Student: The target is an HPt domain-containing protein: MNETFGNPPGAPGPFALISKDEALAQMDNDETLLREIINIFLEHSVSYLDNLRHAIMEGDSDEVYRTAHTLKGAVGNFPATAAFEAALKLEMMGRAGDMTNAKAAYLELEALINRLKPALKNLFNGE

The starting minibinder, of 91 residues, is: MSEEEREAFEIIEESDALRGFSILFQASLRNPRVGLHLIDQIIRADISPRERRVLLRFLAFVLKEIEVPPELREKVRRARERIEEVVRRER

Where do they meet?

Tutor: On a mostly helical face of the target. Binder Ile23, Leu24 and Ala27, in helix 2, gather around target Ile40, while binder Arg19 and Gly20 meet target His69. The binder's next loop and helix 3 reach target Asp30, Leu33 and Glu36. Every structure and effect on binding here is computed, not measured.

Student: Is the first trial, L24A with R33L and V34L, bad news for binding?

Tutor: Yes, predicted binding suffers greatly. Binder Leu24 originally rests on target Ile37 and Ile40, binder Arg33 forms a salt bridge with target Asp30, and binder Val34 grazes the site. The variant cannot be placed reliably. Losing either hydrophobic bulk or the charge pair could be responsible.

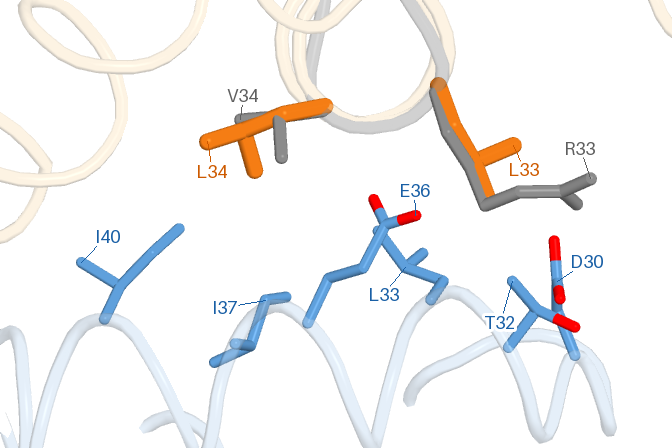
R33L and V34L on the earlier pose near target Asp30, Leu33 and Ile40, with old side chains gray, new ones orange and target residues blue. The close-ups each come from a single predicted structure, whose polar contacts are dashed; the text goes by what most predictions agree on, which may be fewer bonds.

Student: With V34R alone, would the complex be more or less stable?

Tutor: Much less stable, in the prediction. Binder Val34 lightly touches target Leu33, Glu36 and Ile40, and no dependable pose emerges with arginine. A long, charged side chain probably fits poorly beside those hydrophobic residues, despite the nearby glutamate.

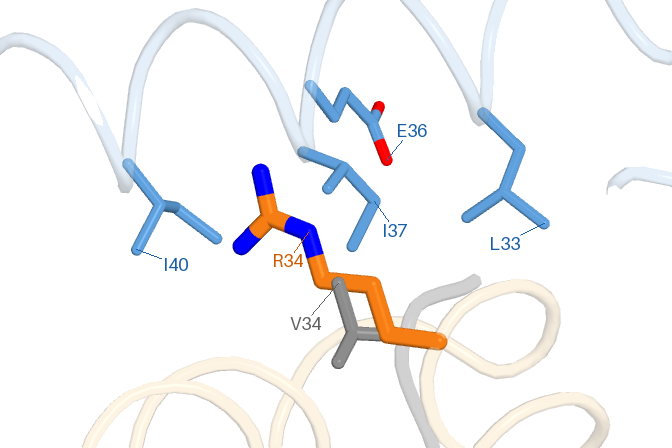
V34R beside target Leu33, Glu36, Ile37 and Ile40.

Student: Does the variant with L18W, G20K and N31H outperform the incumbent, our best design so far?

Tutor: No, it is predicted to underperform, and its placement is uncertain. In the incumbent, binder Gly20's backbone hydrogen-bonds to target His69, which binder Leu18 brushes, and binder Asn31 bonds to target Glu36. Larger side chains might disturb either spot.

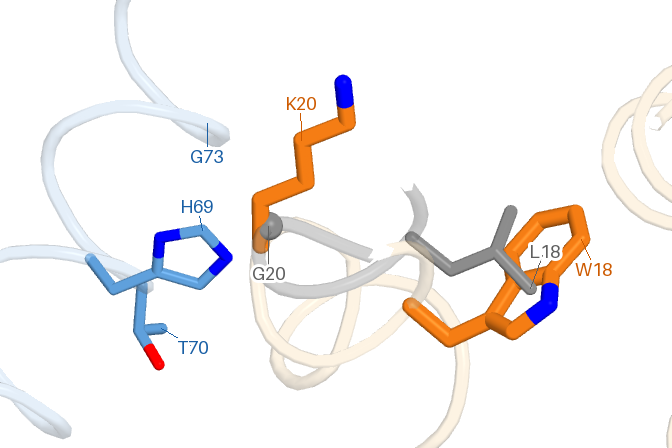
G20K and L18W near target His69, Thr70 and Gly73.

Student: Do Q26H and A27L spell trouble for binding?

Tutor: Yes, computed binding falls sharply. Binder Gln26 skims target His44, and binder Ala27 sits against target Ile40. Leucine may be too large there, but the variant has no trustworthy pose, and the histidine could also matter.

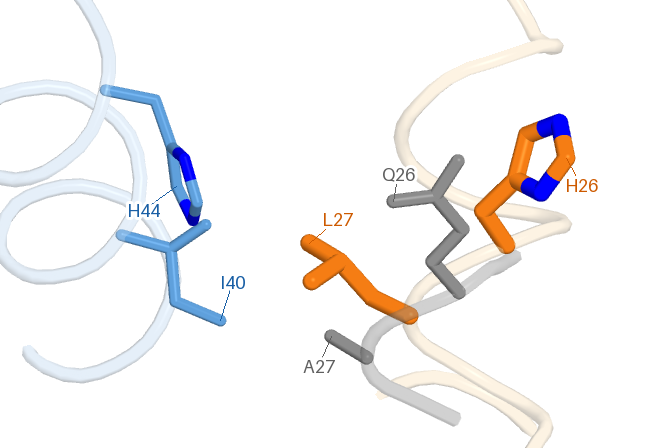
A27L and Q26H with target Ile40 and His44.

Student: Would S22F make the complex more or less stable?

Tutor: More stable, as modelled, so this becomes the incumbent. Both serine and phenylalanine at binder position 22 only graze target Tyr48 and Thr70. A ring offers more nonpolar surface, but the contacts don't explain the gain.

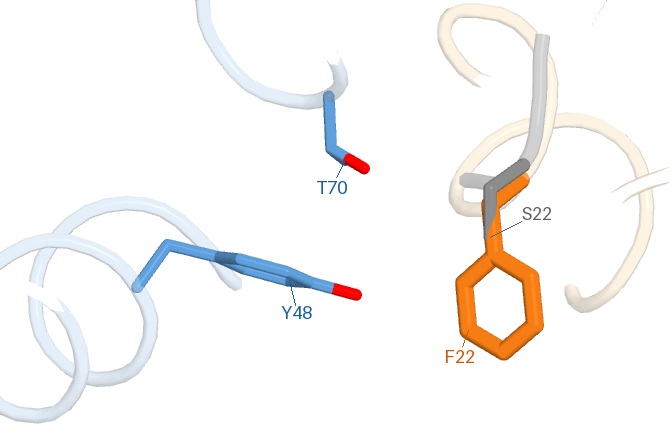
S22F next to target Tyr48 and Thr70.

Student: Does A27Y with K75G beat the incumbent?

Tutor: No, it is expected to bind less well. Binder Tyr27 keeps alanine's contact with target Ile40 and adds hydrogen bonds to target Glu43 and His44, while binder position 75 loses a faint contact with target Asp30. Tyrosine's bulk, or glycine loosening helix 5, may outweigh the new bonds.

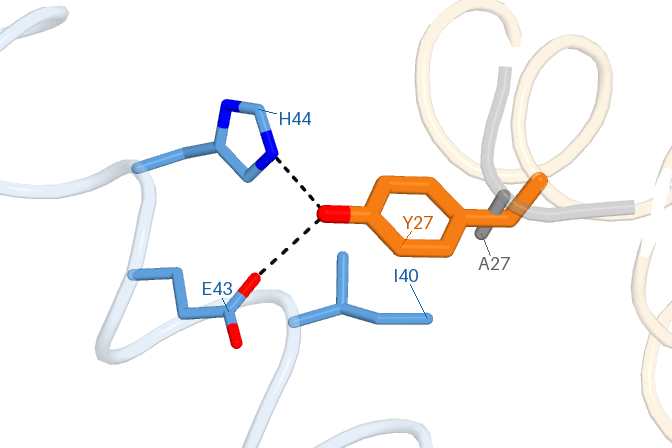
A27Y among target Ile40, Glu43 and His44.

Student: Are F9L, F21L and A27G bad news?

Tutor: No, good news: predicted binding rises, and all three carry forward. Binder positions 9 and 21 have no lasting target contact before or after, and position 27 now just brushes target Ile40. Binder Phe22 settles onto target Thr70, while binder Ile23 trades target His44, Tyr48 and Thr70 for Phe41 and Ala74. Helix 2 seems to reseat, though no single replacement can take the credit.

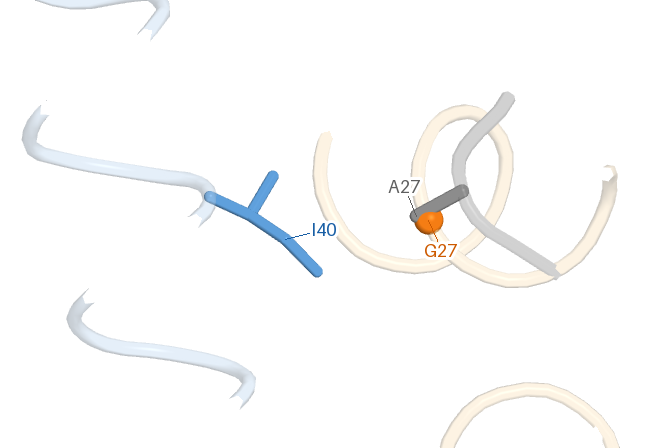
A27G beside target Ile40.

Student: If I12S, G20Q and L24Q went in, would the complex gain or lose stability?

Tutor: It is predicted to lose a great deal, with no reliable pose. In the incumbent, binder Ile12 makes no steady contact, Gly20 lies lightly against target His69, Gly73 and Ala74, and binder Leu24 meets target Ile37. Glutamine could crowd position 20 or spoil the hydrophobic contact at 24.

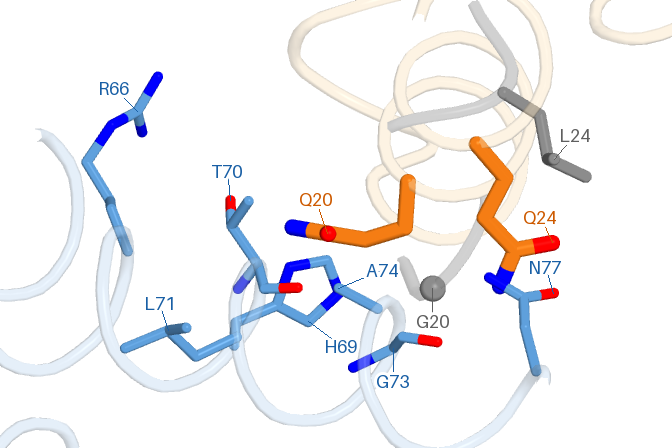
L24Q and G20Q on the earlier pose, near target His69, Gly73, Ala74 and Asn77.

Student: Does I23A outperform the incumbent?

Tutor: No, it underperforms badly in the prediction. Binder Ile23 nestles against target Ile40, Phe41 and Ala74, whereas the alanine variant finds no convincing placement. A methyl group is presumably too short to fill that hydrophobic patch.

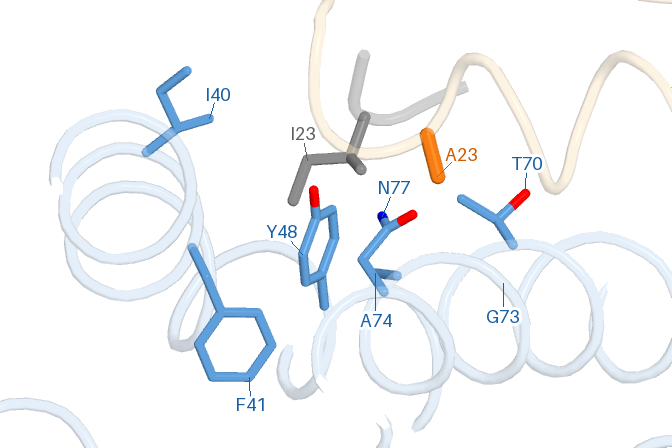
I23A with target residues including Ile40, Phe41 and Ala74.

Student: Is R91E bad news for binding?

Tutor: No, it's neutral: computed binding is about the same, and the incumbent stays. Neither side chain at the binder's last position holds a target contact, which probably explains why reversing the charge matters little.

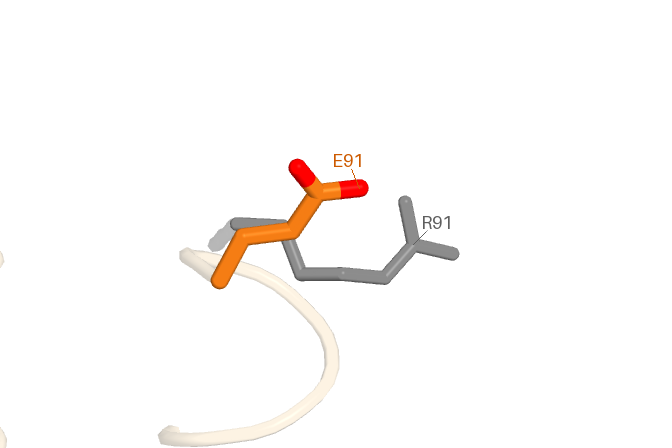
R91E, with no target residue close enough to draw.

Student: Would D16T with L29P leave the complex more or less stable?

Tutor: Far less stable, as modelled, and its arrangement is unclear. Binder Asp16 skims target Tyr65 and Arg95, while binder Leu29 has no persistent contact. Proline may distort helix 2, though its effect cannot be separated from threonine's.

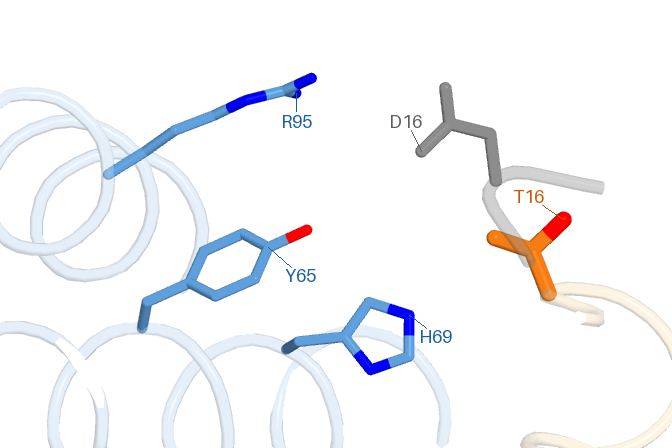
D16T on the earlier pose, near target Tyr65, His69 and Arg95.

Student: Does Q26V with V34S do better than the incumbent?

Tutor: No, its predicted binding is far worse, with no secure pose. In the incumbent, binder Gln26 leans on target His44 and hydrogen-bonds to target Tyr48, and binder Val34 covers target Ile40. Valine's side chain cannot make that bond and serine offers less nonpolar surface, so either could hurt.

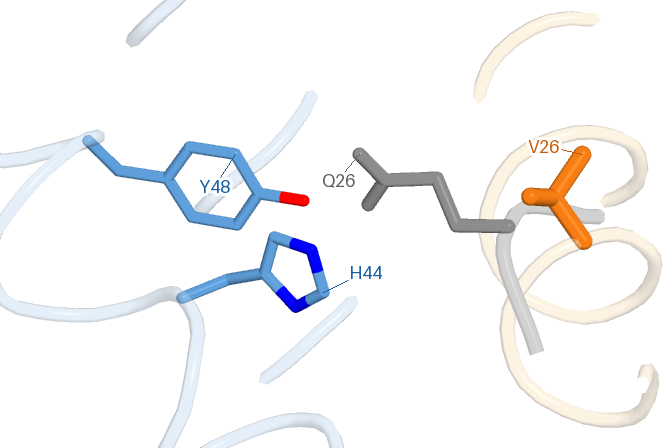
Q26V on the earlier pose, beside target His44 and Tyr48.

Student: Do S15H, L24T and G27F mean trouble?

Tutor: Yes, modelled binding suffers heavily. Binder position 15 still lacks a steady contact. Binder Thr24 keeps target Ile37 and adds Ile40 and a hydrogen bond to Asn77. Binder Phe27 reaches target His44, Tyr48 and Thr70. However, binder Phe22 loses target Thr70, and binder Arg19 loses target Tyr65. The new ring may displace a better arrangement.

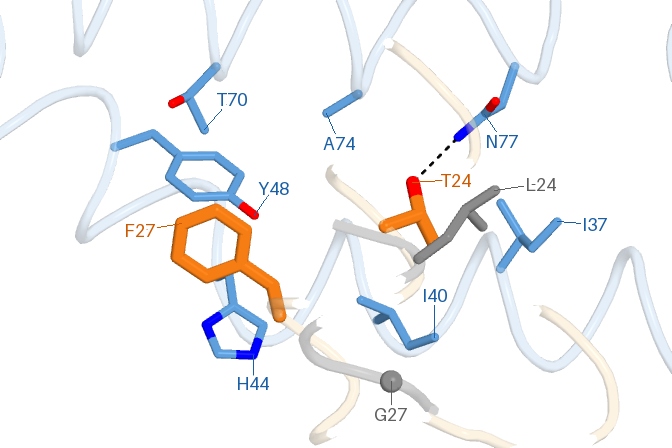
L24T and G27F among target Ile37, Ile40, His44, Tyr48, Thr70 and Asn77.

Student: With D16F, is the complex more or less stable?

Tutor: Less stable, the prediction says. Binder position 16 loses its light contacts with target Tyr65 and Arg95. Binder Leu18 gains a backbone hydrogen bond to target His69, but binder Arg19 lets go of target Tyr65 and His69. Aspartate may help position this end of the helix.

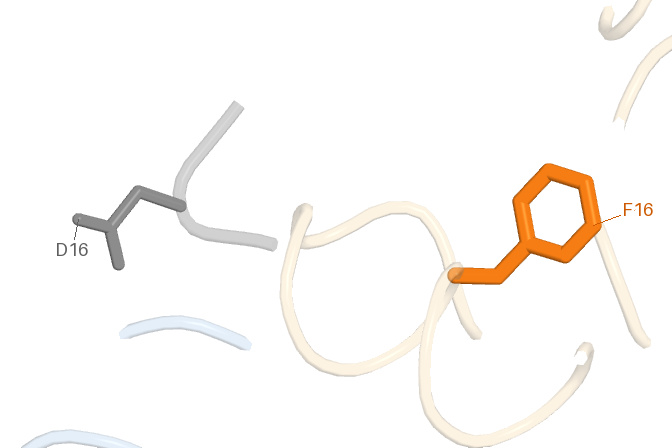
D16F with the old binder laid onto the new pose and no target residue close enough to draw.

Student: Does L18A with F61V outperform the incumbent?

Tutor: Yes, it is predicted to outperform, and both replacements are kept. Neither position steadily touches the target before or after. Binder Gln26 gains a hydrogen bond to target His44, while binder Arg19 loses target Tyr65. The benefit may be indirect, through the binder's own packing.

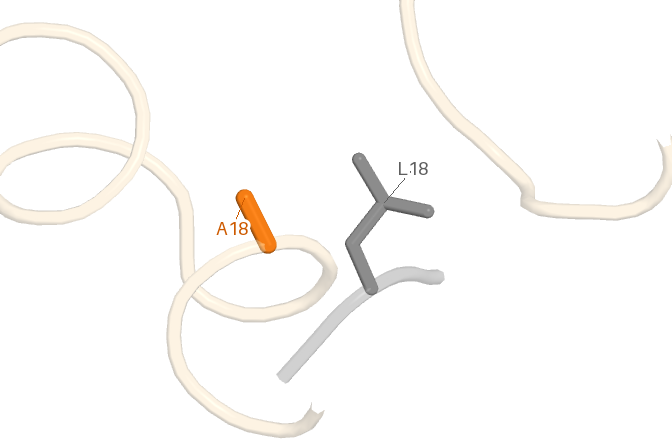
L18A, with no target residue near enough to show.

Student: Is R33L alone bad news?

Tutor: Yes, expected binding drops steeply, leaving no credible pose. Binder Arg33 pairs with target Asp30 and lies along target Thr32 and Leu33. Leucine lacks its charge and reach, which suggests the salt bridge matters.

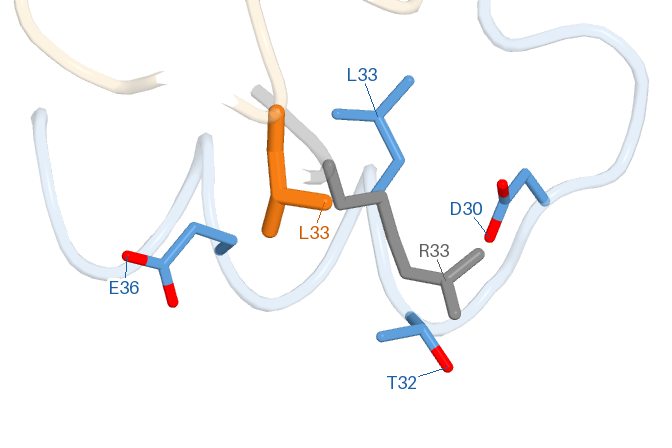
R33L near target Asp30, Thr32, Leu33 and Glu36.

Student: Which design comes out best?

Tutor: The one carrying F9L, L18A, F21L, S22F, A27G and F61V, with far better predicted binding than the start and a confidently modelled interface: MSEEEREALEIIEESDAARGLFILFQGSLRNPRVGLHLIDQIIRADISPRERRVLLRFLAVVLKEIEVPPELREKVRRARERIEEVVRRER

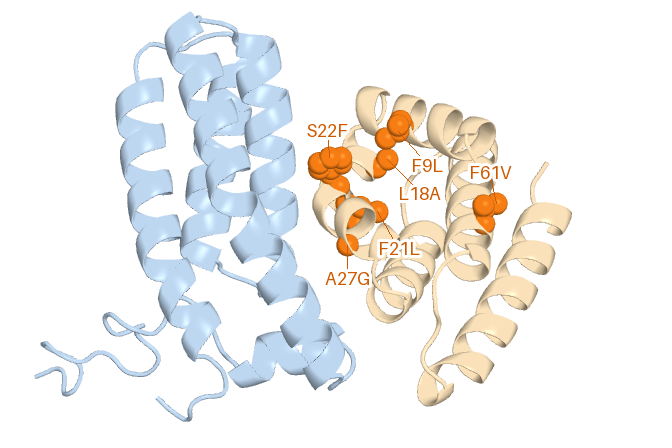
The final complex, with the target pale blue, the binder pale orange and side chains that differ from the start as orange spheres.

Student: What does this target want from a binder?

Tutor: The predictions favor a hydrophobic center: binder Ile23 on target Ile40, Phe41 and Ala74, binder Leu24 on target Ile37, binder Val34 on target Ile40, and binder Phe22 on target Tyr48 and Thr70.

Around it they favor polar partners. Binder Arg33 and Arg30 form salt bridges with target Asp30 and Glu43, respectively. Hydrogen bonds join binder Gln26 to target His44 and Tyr48, binder Asn31 to target Glu36, and binder Asp16 to target Tyr65.

In the binder, single replacements argue against shrinking Ile23, putting arginine at 34, or making Arg33 or Asp16 hydrophobic. Combined replacements suggest, less firmly, keeping positions 20 and 27 small and proline out of helix 2. Extra contacts alone are a poor guide, since both variants with a ring at 27 gain some and still have weaker predicted binding.